# Stepwise mutation of a nanobody against an AraC/XylS-type helix-turn-helix protein

The target was an HTH araC/xylS-type domain-containing protein from Eubacteriales.

Target sequence: MPREKEAYRDNLEALKSFLHGKYKDNRHLMTIKDVCEYLGRSFDYVQKHYNIDKKGISIETFARNLS

Starting nanobody (VHH), numbered sequentially along the chain: QVQLVESVGGLVQPGDSLRLSCAASGPTFDNYNFAWFRQVPGKEREFVSHIGRYGVTFYADSVEGRFTISRDSAKRTVYLQMNTLAPEDTAAYYCAAADARGGISDDPSDFDSWGQGTLVTVSS

Structure prediction before any mutation:
Amino acid sequence: MPREKEAYRDNLEALKSFLHGKYKDNRHLMTIKDVCEYLGRSFDYVQKHYNIDKKGISIETFARNLS
Amino acid sequence: QVQLVESVGGLVQPGDSLRLSCAASGPTFDNYNFAWFRQVPGKEREFVSHIGRYGVTFYADSVEGRFTISRDSAKRTVYLQMNTLAPEDTAAYYCAAADARGGISDDPSDFDSWGQGTLVTVSS
């Protein structure tokens, strides 16, 4: 499953870059607002299509959802 | 204010492919989310596809698997590749842009800038 590993790795690196650009740290947790910004989608869409805790979602979990 | 200009559409046969492009000029291209909408006379504009500033894509159910949206920052252009066209795809196609700081929905009111529209006709 080399392509599946590559997609996950690419998504994870993109998410790391996104959070680092926004927060200037190495956090691994996205808020729902962060997910909306990354996807370019509304809060209602994100709530409907993703299972995100009130505290957020880890980039590892979200990268798997994207892969 | 970003200006959007769609490529010339066309008349095609069922099963054909057609690629639309949308040239964006003005403010920084990378700060926008882009979308394609289409409109049949007498109906409201219908969402076709979105592409966010980070490259994530979304499609209406009616076009998923047949249409592909993409963006090219170097050329400041958004594309819609339309494959396996059917008469139901006949419409005026519009490119739209919204500031990426806001999330977008399938609602045209979320978009600040629009192209003039280009007609795609798939013969029946």

All structures and binding outcomes described here were predicted by computation, and none was measured in an assay.

## CDR2 and CDR3 around target Arg41

The first step mutated binder phenylalanine 58 to glutamate, and predicted binding was far weaker than for the starting design, which remained the baseline. In CDR2, Phe58 had rested against target Leu39, Arg41 and Tyr45, whereas the mutant could not be placed on the target with confidence. Glutamate might in principle pair with the arginine, but losing a nonpolar surface beside the leucine and tyrosine probably outweighed any such attraction.

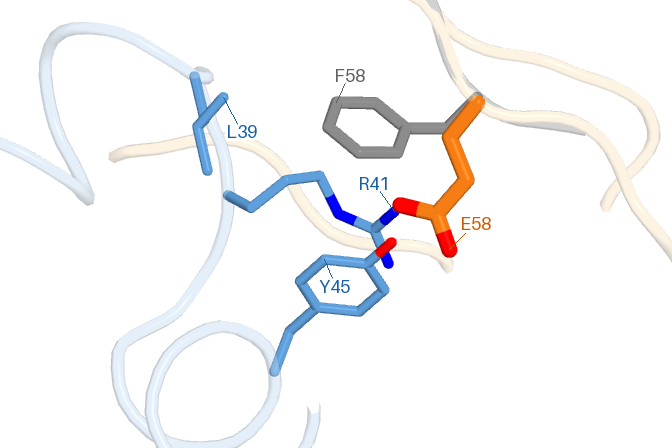
Phenylalanine 58 to glutamate, overlaid on the earlier pose, with the old side chain in gray, the new one in orange and target Leu39, Arg41 and Tyr45 in blue. In every panel, a dashed line is a polar contact in that particular model; the discussion ignores those that don't recur across predictions.

With the mutation of binder histidine 50 to aspartate in place, predicted binding rose. His50, in CDR2, had lain against target Arg41, and Asp50 turned this contact into a salt bridge. The charge pairing apparently more than offset the loss of a backbone hydrogen bond between binder Ile104 and target Ser42. Asp50 entered the baseline.

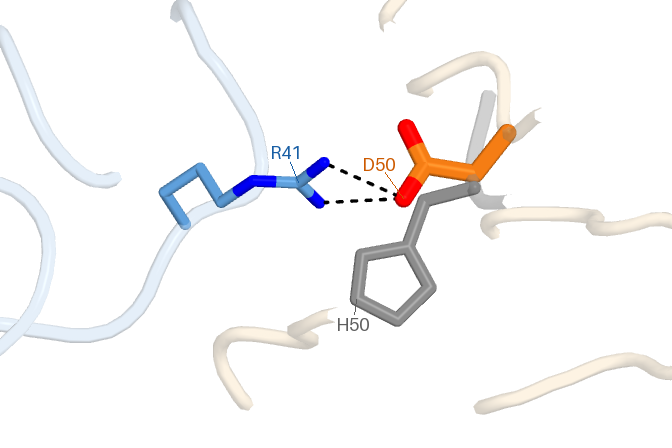
Histidine 50 to aspartate, shown with target Arg41.

Once binder isoleucine 104 was mutated to valine, the nanobody was predicted to grip the target more tightly than the baseline did. This CDR3 residue bonded through its main chain: Val104 kept the hydrogen bonds to target Gly40 and Arg41 and recovered the one to the Ser42 backbone. The smaller side chain, still β-branched, may have let the two backbones align more easily. Val104 was carried forward.

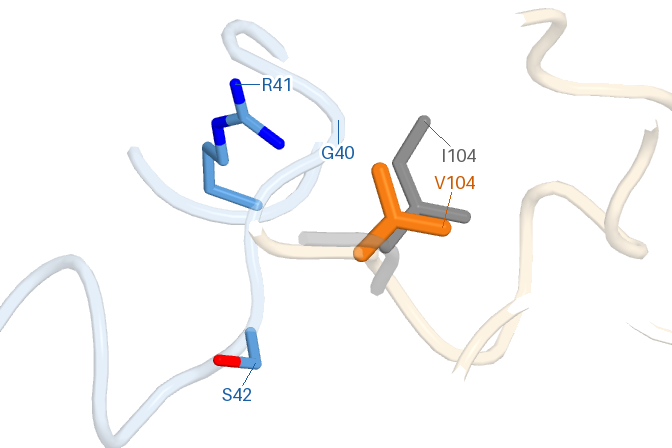
Isoleucine 104 to valine, shown with target Gly40, Arg41 and Ser42.

## The binder loops along target Glu37 to Ser42

Step 4 combined three binder mutations, asparagine 33 to threonine, phenylalanine 58 to valine and glycine 102 to alanine, after which the design showed a large loss in predicted affinity. No reliable complex emerged, and the baseline was kept. Asn33 and Gly102 had only grazed target Gly40 and Ser42, respectively, so suspicion fell on the loss of the Phe58 ring from target Leu39, Arg41 and Tyr45, although this step alone could not assign the cause.

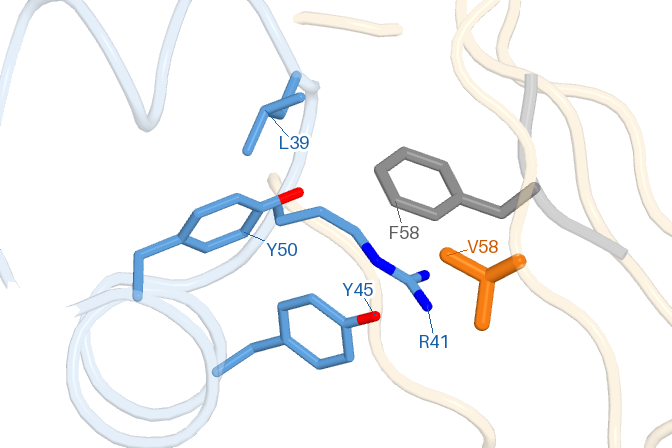
Phenylalanine 58 to valine, shown with target Leu39, Arg41, Tyr45 and Tyr50.

Mutating binder asparagine 33 to valine gave predicted binding about equivalent to the baseline. Either residue at this CDR1 position made only glancing contact with target Gly40, which may explain the tolerance. Binder Val104 lost its hydrogen bond to target Arg41 at no evident cost. Asn33 was retained.

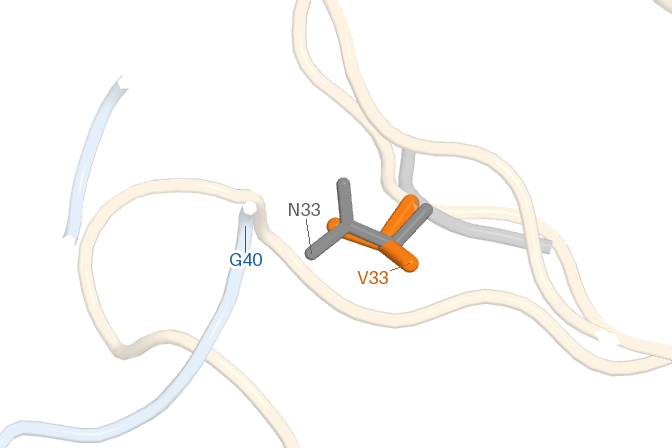
Asparagine 33 to valine, shown with target Gly40.

With the binder mutations tyrosine 54 to valine, valine 104 to phenylalanine and aspartate 106 to glutamate in place, predicted binding fell sharply. In the baseline, Tyr54 lay against target Phe18, Glu37 and Tyr38 and hydrogen-bonded to Glu37, Val104 paired with the target backbone, and Asp106 only brushed target Arg41. The mutant had no dependable binding mode and was discarded. Removing the ring at 54 or crowding the backbone at 104 could each have been responsible, and a contribution from Glu106 could not be excluded.

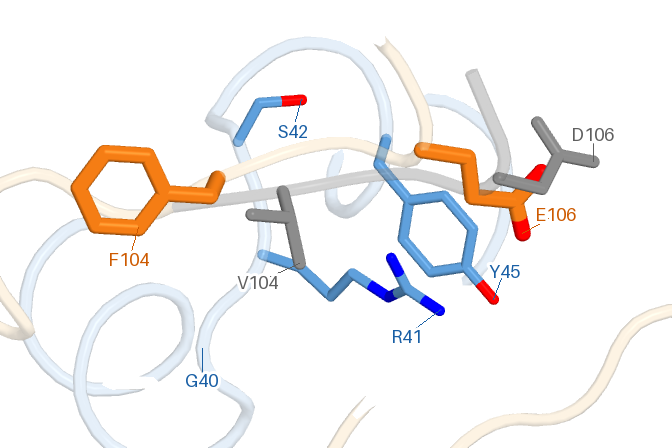
Valine 104 to phenylalanine and aspartate 106 to glutamate, shown with target Gly40, Arg41, Ser42 and Tyr45.

Once binder asparagine 33 was mutated to tyrosine, tyrosine 54 to glutamate and glycine 103 to valine, the nanobody was expected to hold the target far more loosely. Its position became uncertain, and the baseline stood. Glutamate at 54 would have replaced an aromatic contact with a negative charge near target Glu37. The other mutations added bulk where Asn33 had skimmed target Gly40 and Gly103 had skimmed Gly40 to Ser42. These possible penalties could not be separated.

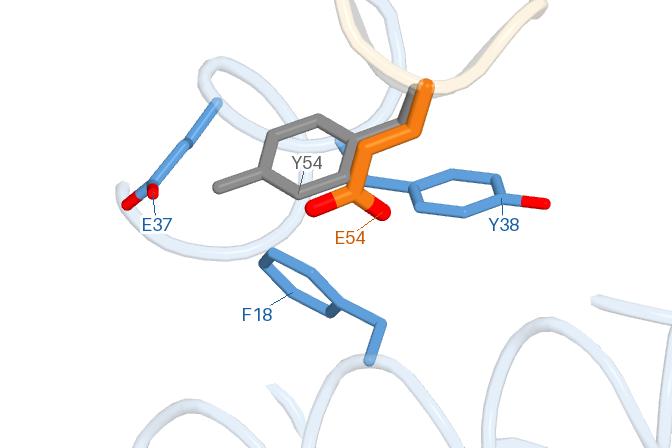
Tyrosine 54 to glutamate, overlaid on the earlier pose, with target Phe18, Glu37 and Tyr38.

After the mutation of binder serine 105 to lysine, the design showed a loss in predicted affinity relative to the baseline. The main chain of Ser105 had hydrogen-bonded to target Arg41, whereas Lys105 made no persistent contact with the target. A long, positive side chain near the arginine may have displaced this part of CDR3. The mutation was not kept.

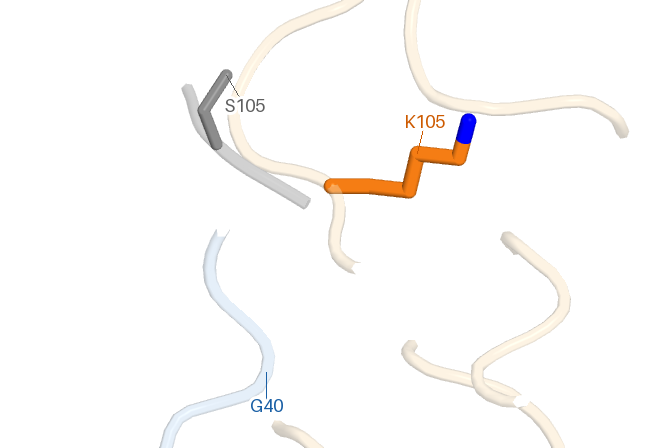
Serine 105 to lysine, with the earlier binder overlaid on the new pose and target Gly40 drawn.

Step 9 mutated binder phenylalanine 58 to valine on its own, and predicted binding was far weaker than the baseline, which was retained. The contacts with target Leu39, Arg41 and Tyr45 gave way to an uncertain complex, so this mutation was sufficient to produce a loss like that of step 4. Nonpolar character alone was evidently not enough, and the short, β-branched valine probably could not reach the surface that the ring had covered.

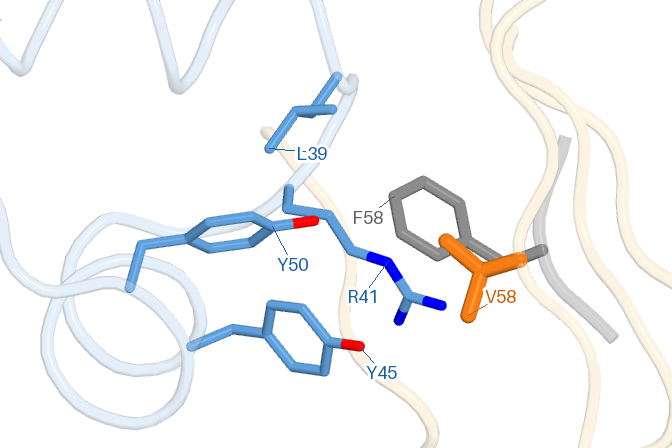
Phenylalanine 58 to valine, shown with target Leu39, Arg41, Tyr45 and Tyr50.

With binder tyrosine 54 mutated to arginine, predicted binding fell steeply. No trustworthy arrangement of the two chains was found, and Tyr54 stayed in the baseline. Although arginine could have complemented target Glu37, the tyrosine had both hydrogen-bonded to that residue and rested against target Phe18 and Tyr38. The result suggested that fit to this aromatic patch mattered more than opposite charge.

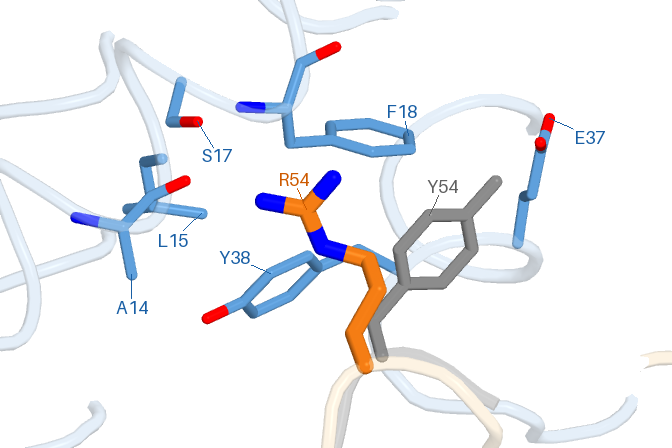
Tyrosine 54 to arginine, overlaid on the earlier pose, with target residues including Phe18, Glu37 and Tyr38.

## CDR3 on either side of binder Val104

Once binder glycine 102 was mutated to histidine, the nanobody was predicted to grip about as tightly as the baseline. Gly102 had made only marginal contact with target Ser42, and His102 found no lasting partner, so the added ring seemed neither to help nor to obstruct. It was not adopted.

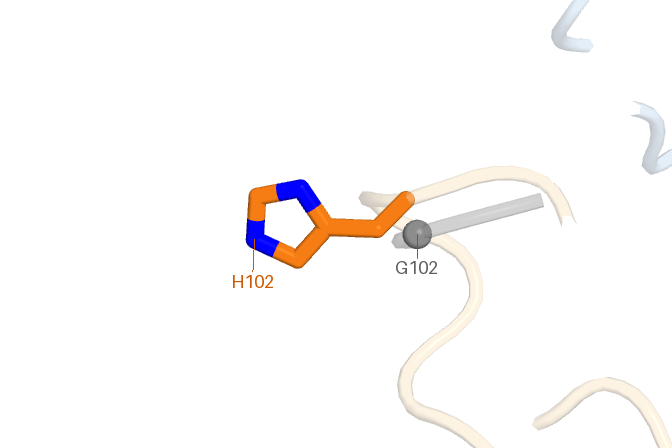
Glycine 102 to histidine, with no target residue near enough to be drawn.

After the mutation of binder phenylalanine 111 to tyrosine, computed affinity was on a par with the baseline. Neither residue engaged the target consistently, which presumably left the new hydroxyl with nothing to bond to across the interface. Phe111 was retained.

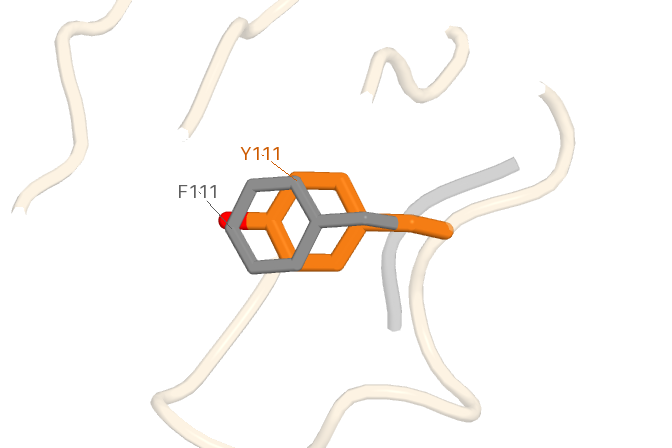
Phenylalanine 111 to tyrosine, with no target residue within drawing distance.

Mutating binder glycine 102 to valine gave predicted binding equivalent to the baseline, which again stood. Like histidine, valine gave up the faint contact with target Ser42 and formed no stable replacement. The acceptance of two such different side chains suggested that position 102 had room to spare.

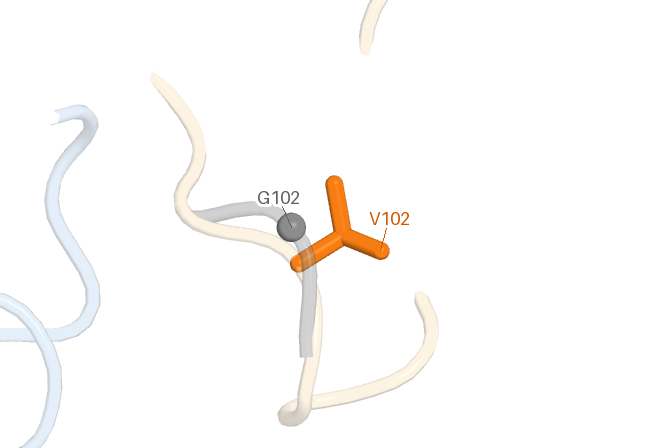
Glycine 102 to valine, with no target residue close enough to appear.

## Binder position 50 and CDR3 at target Gly40 to Ser42

Step 14 mutated binder aspartate 50 to histidine, arginine 101 to aspartate, glycine 103 to isoleucine and valine 104 to isoleucine, after which predicted affinity dropped far below the baseline. The complex could not be modelled with confidence, and the set was rejected. It removed the Asp50 salt bridge to target Arg41, but His50 and Ile104 had both been compatible with the starting interface. Bulk at 103, close to target Gly40 to Ser42, was therefore a plausible cause. The charge reversal at 101 could also have contributed, although Arg101 had no regular target contact.

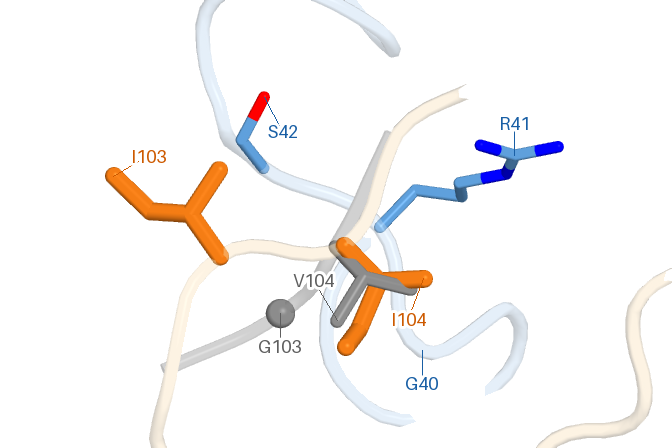
Valine 104 to isoleucine and glycine 103 to isoleucine, shown with target Gly40, Arg41 and Ser42.

With the binder mutations aspartate 50 to histidine, arginine 101 to serine and serine 105 to glycine in place, predicted binding rose. His50 lay against target Gly40 and Arg41 and hydrogen-bonded to the Gly40 backbone, while the salt bridge to Arg41 passed from binder Asp50 to Asp106. Binder positions 104 and 105 lost their main-chain hydrogen bonds to Arg41, leaving Gly105 in light contact with target Arg41 and Ser42. Position 101 remained out of steady contact.

A more flexible glycine may have helped Asp106 reach the arginine, but no single mutation could be credited, and all three entered the baseline. Read alongside step 2, the result suggested that the preferred residue at 50 depended on the sequence of CDR3.

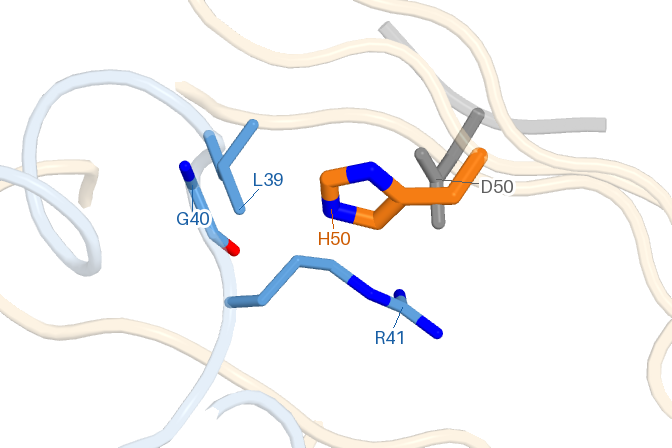
Aspartate 50 to histidine, shown with target Leu39, Gly40 and Arg41.

## CDR2 beside target Tyr38 and Leu39

Once binder histidine 50 was mutated to phenylalanine, glycine 52 to lysine, tyrosine 54 to histidine and aspartate 106 to serine, the modelled grip was far looser than that of the baseline. The variant had no well-defined placement and was dropped. Phe50 could not reproduce the histidine's hydrogen bond to target Gly40, nor Ser106 the salt bridge to Arg41. His54 offered a smaller ring to target Phe18 and Tyr38, and Lys52 put a long chain where glycine had just reached target Leu39. Any of these might have contributed.

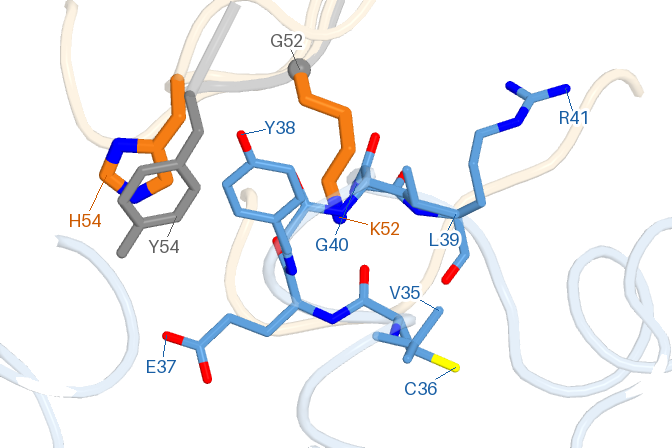
Tyrosine 54 to histidine and glycine 52 to lysine, overlaid on the earlier pose, with target Val35 through Arg41.

After the binder mutations threonine 28 to aspartate, glycine 52 to serine, phenylalanine 58 to leucine and glycine 102 to tyrosine, the design showed a gain in predicted affinity and became the baseline. Ser52 hydrogen-bonded to the backbone of target Tyr38 and settled against Leu39. Leu58 kept the contacts with target Arg41 and Tyr45 but not Leu39. Being longer than valine, leucine may have preserved enough of the ring's reach, though it was never tested alone. Positions 28 and 102 had no sustained target contact before or after, and binder Asn33 and His50 lost hydrogen bonds to the backbone of target Gly40.

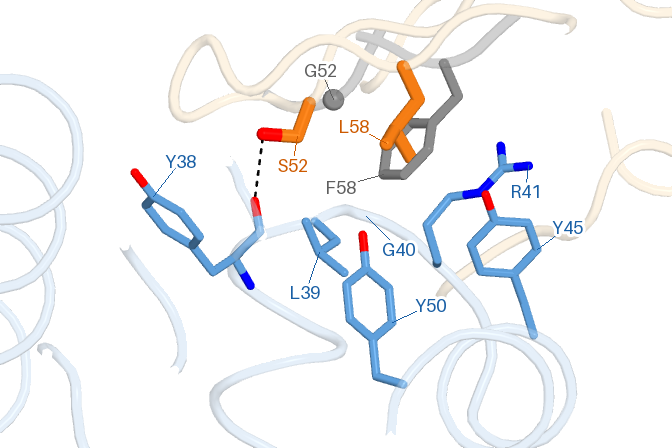
Phenylalanine 58 to leucine and glycine 52 to serine, shown with target Tyr38 through Arg41, Tyr45 and Tyr50.

Step 18 mutated binder serine 52 to glycine, and predicted binding was weaker than the baseline. The hydrogen bond to target Tyr38 disappeared, and only a slight contact with Leu39 remained. This reversal isolated Ser52 as a contributor in this background, probably because its small side chain could both fill space and bond to the target backbone. Ser52 was kept.

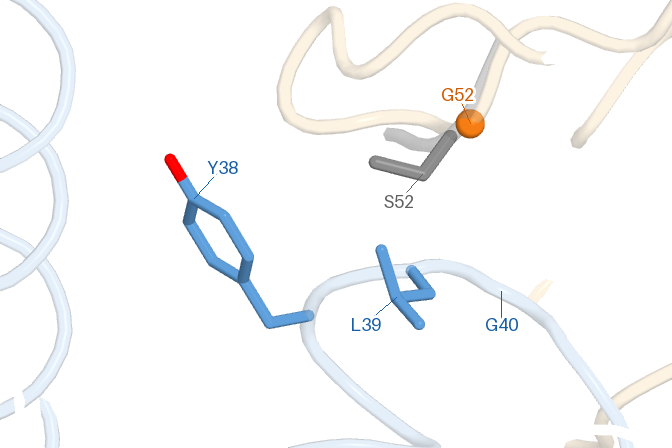
Serine 52 to glycine, shown with target Tyr38, Leu39 and Gly40.

## The interface as a whole

The best design was that of step 17, which had a confidently modelled interface and was predicted to bind far better than the start. It differed from the starting nanobody at Asp28, Ser52, Leu58, Ser101, Tyr102, Val104 and Gly105.

Final sequence: QVQLVESVGGLVQPGDSLRLSCAASGPDFDNYNFAWFRQVPGKEREFVSHISRYGVTLYADSVEGRFTISRDSAKRTVYLQMNTLAPEDTAAYYCAAADASYGVGDDPSDFDSWGQGTLVTVSS

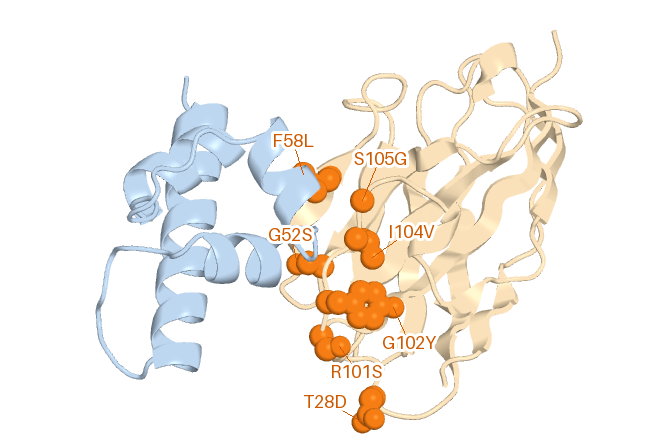
The final complex, with the target in pale blue, the binder in pale orange and the side chains that differ from the start as orange spheres.

The predictions favored a binder that covered target Glu37 to Ser42, together with Phe18 and Tyr45, using CDR2 and CDR3. In CDR2, this meant a tyrosine at 54 against target Phe18, Glu37 and Tyr38, a small hydrogen-bonding serine at 52, and a nonpolar residue at 58 long enough to reach target Arg41 and Tyr45. Binder Val56 contacted target Tyr38 and Leu39 in both the starting and final designs but was never varied. In CDR3, valine was preferred to isoleucine at 104, where the main chain paired with target Gly40 and Ser42. The favored designs also gave target Arg41 an acidic partner, either binder Asp50 or, as in the final design, Asp106 with His50 lying alongside the arginine.

The predictions argued against glutamate or valine at binder position 58, arginine at 54, lysine at 105 and a return to glycine at 52. Other replacements of Tyr54 and larger residues at 103 also warranted caution, although they were tested only in combination. The single mutations at 33, 102 and 111 offered no predicted benefit.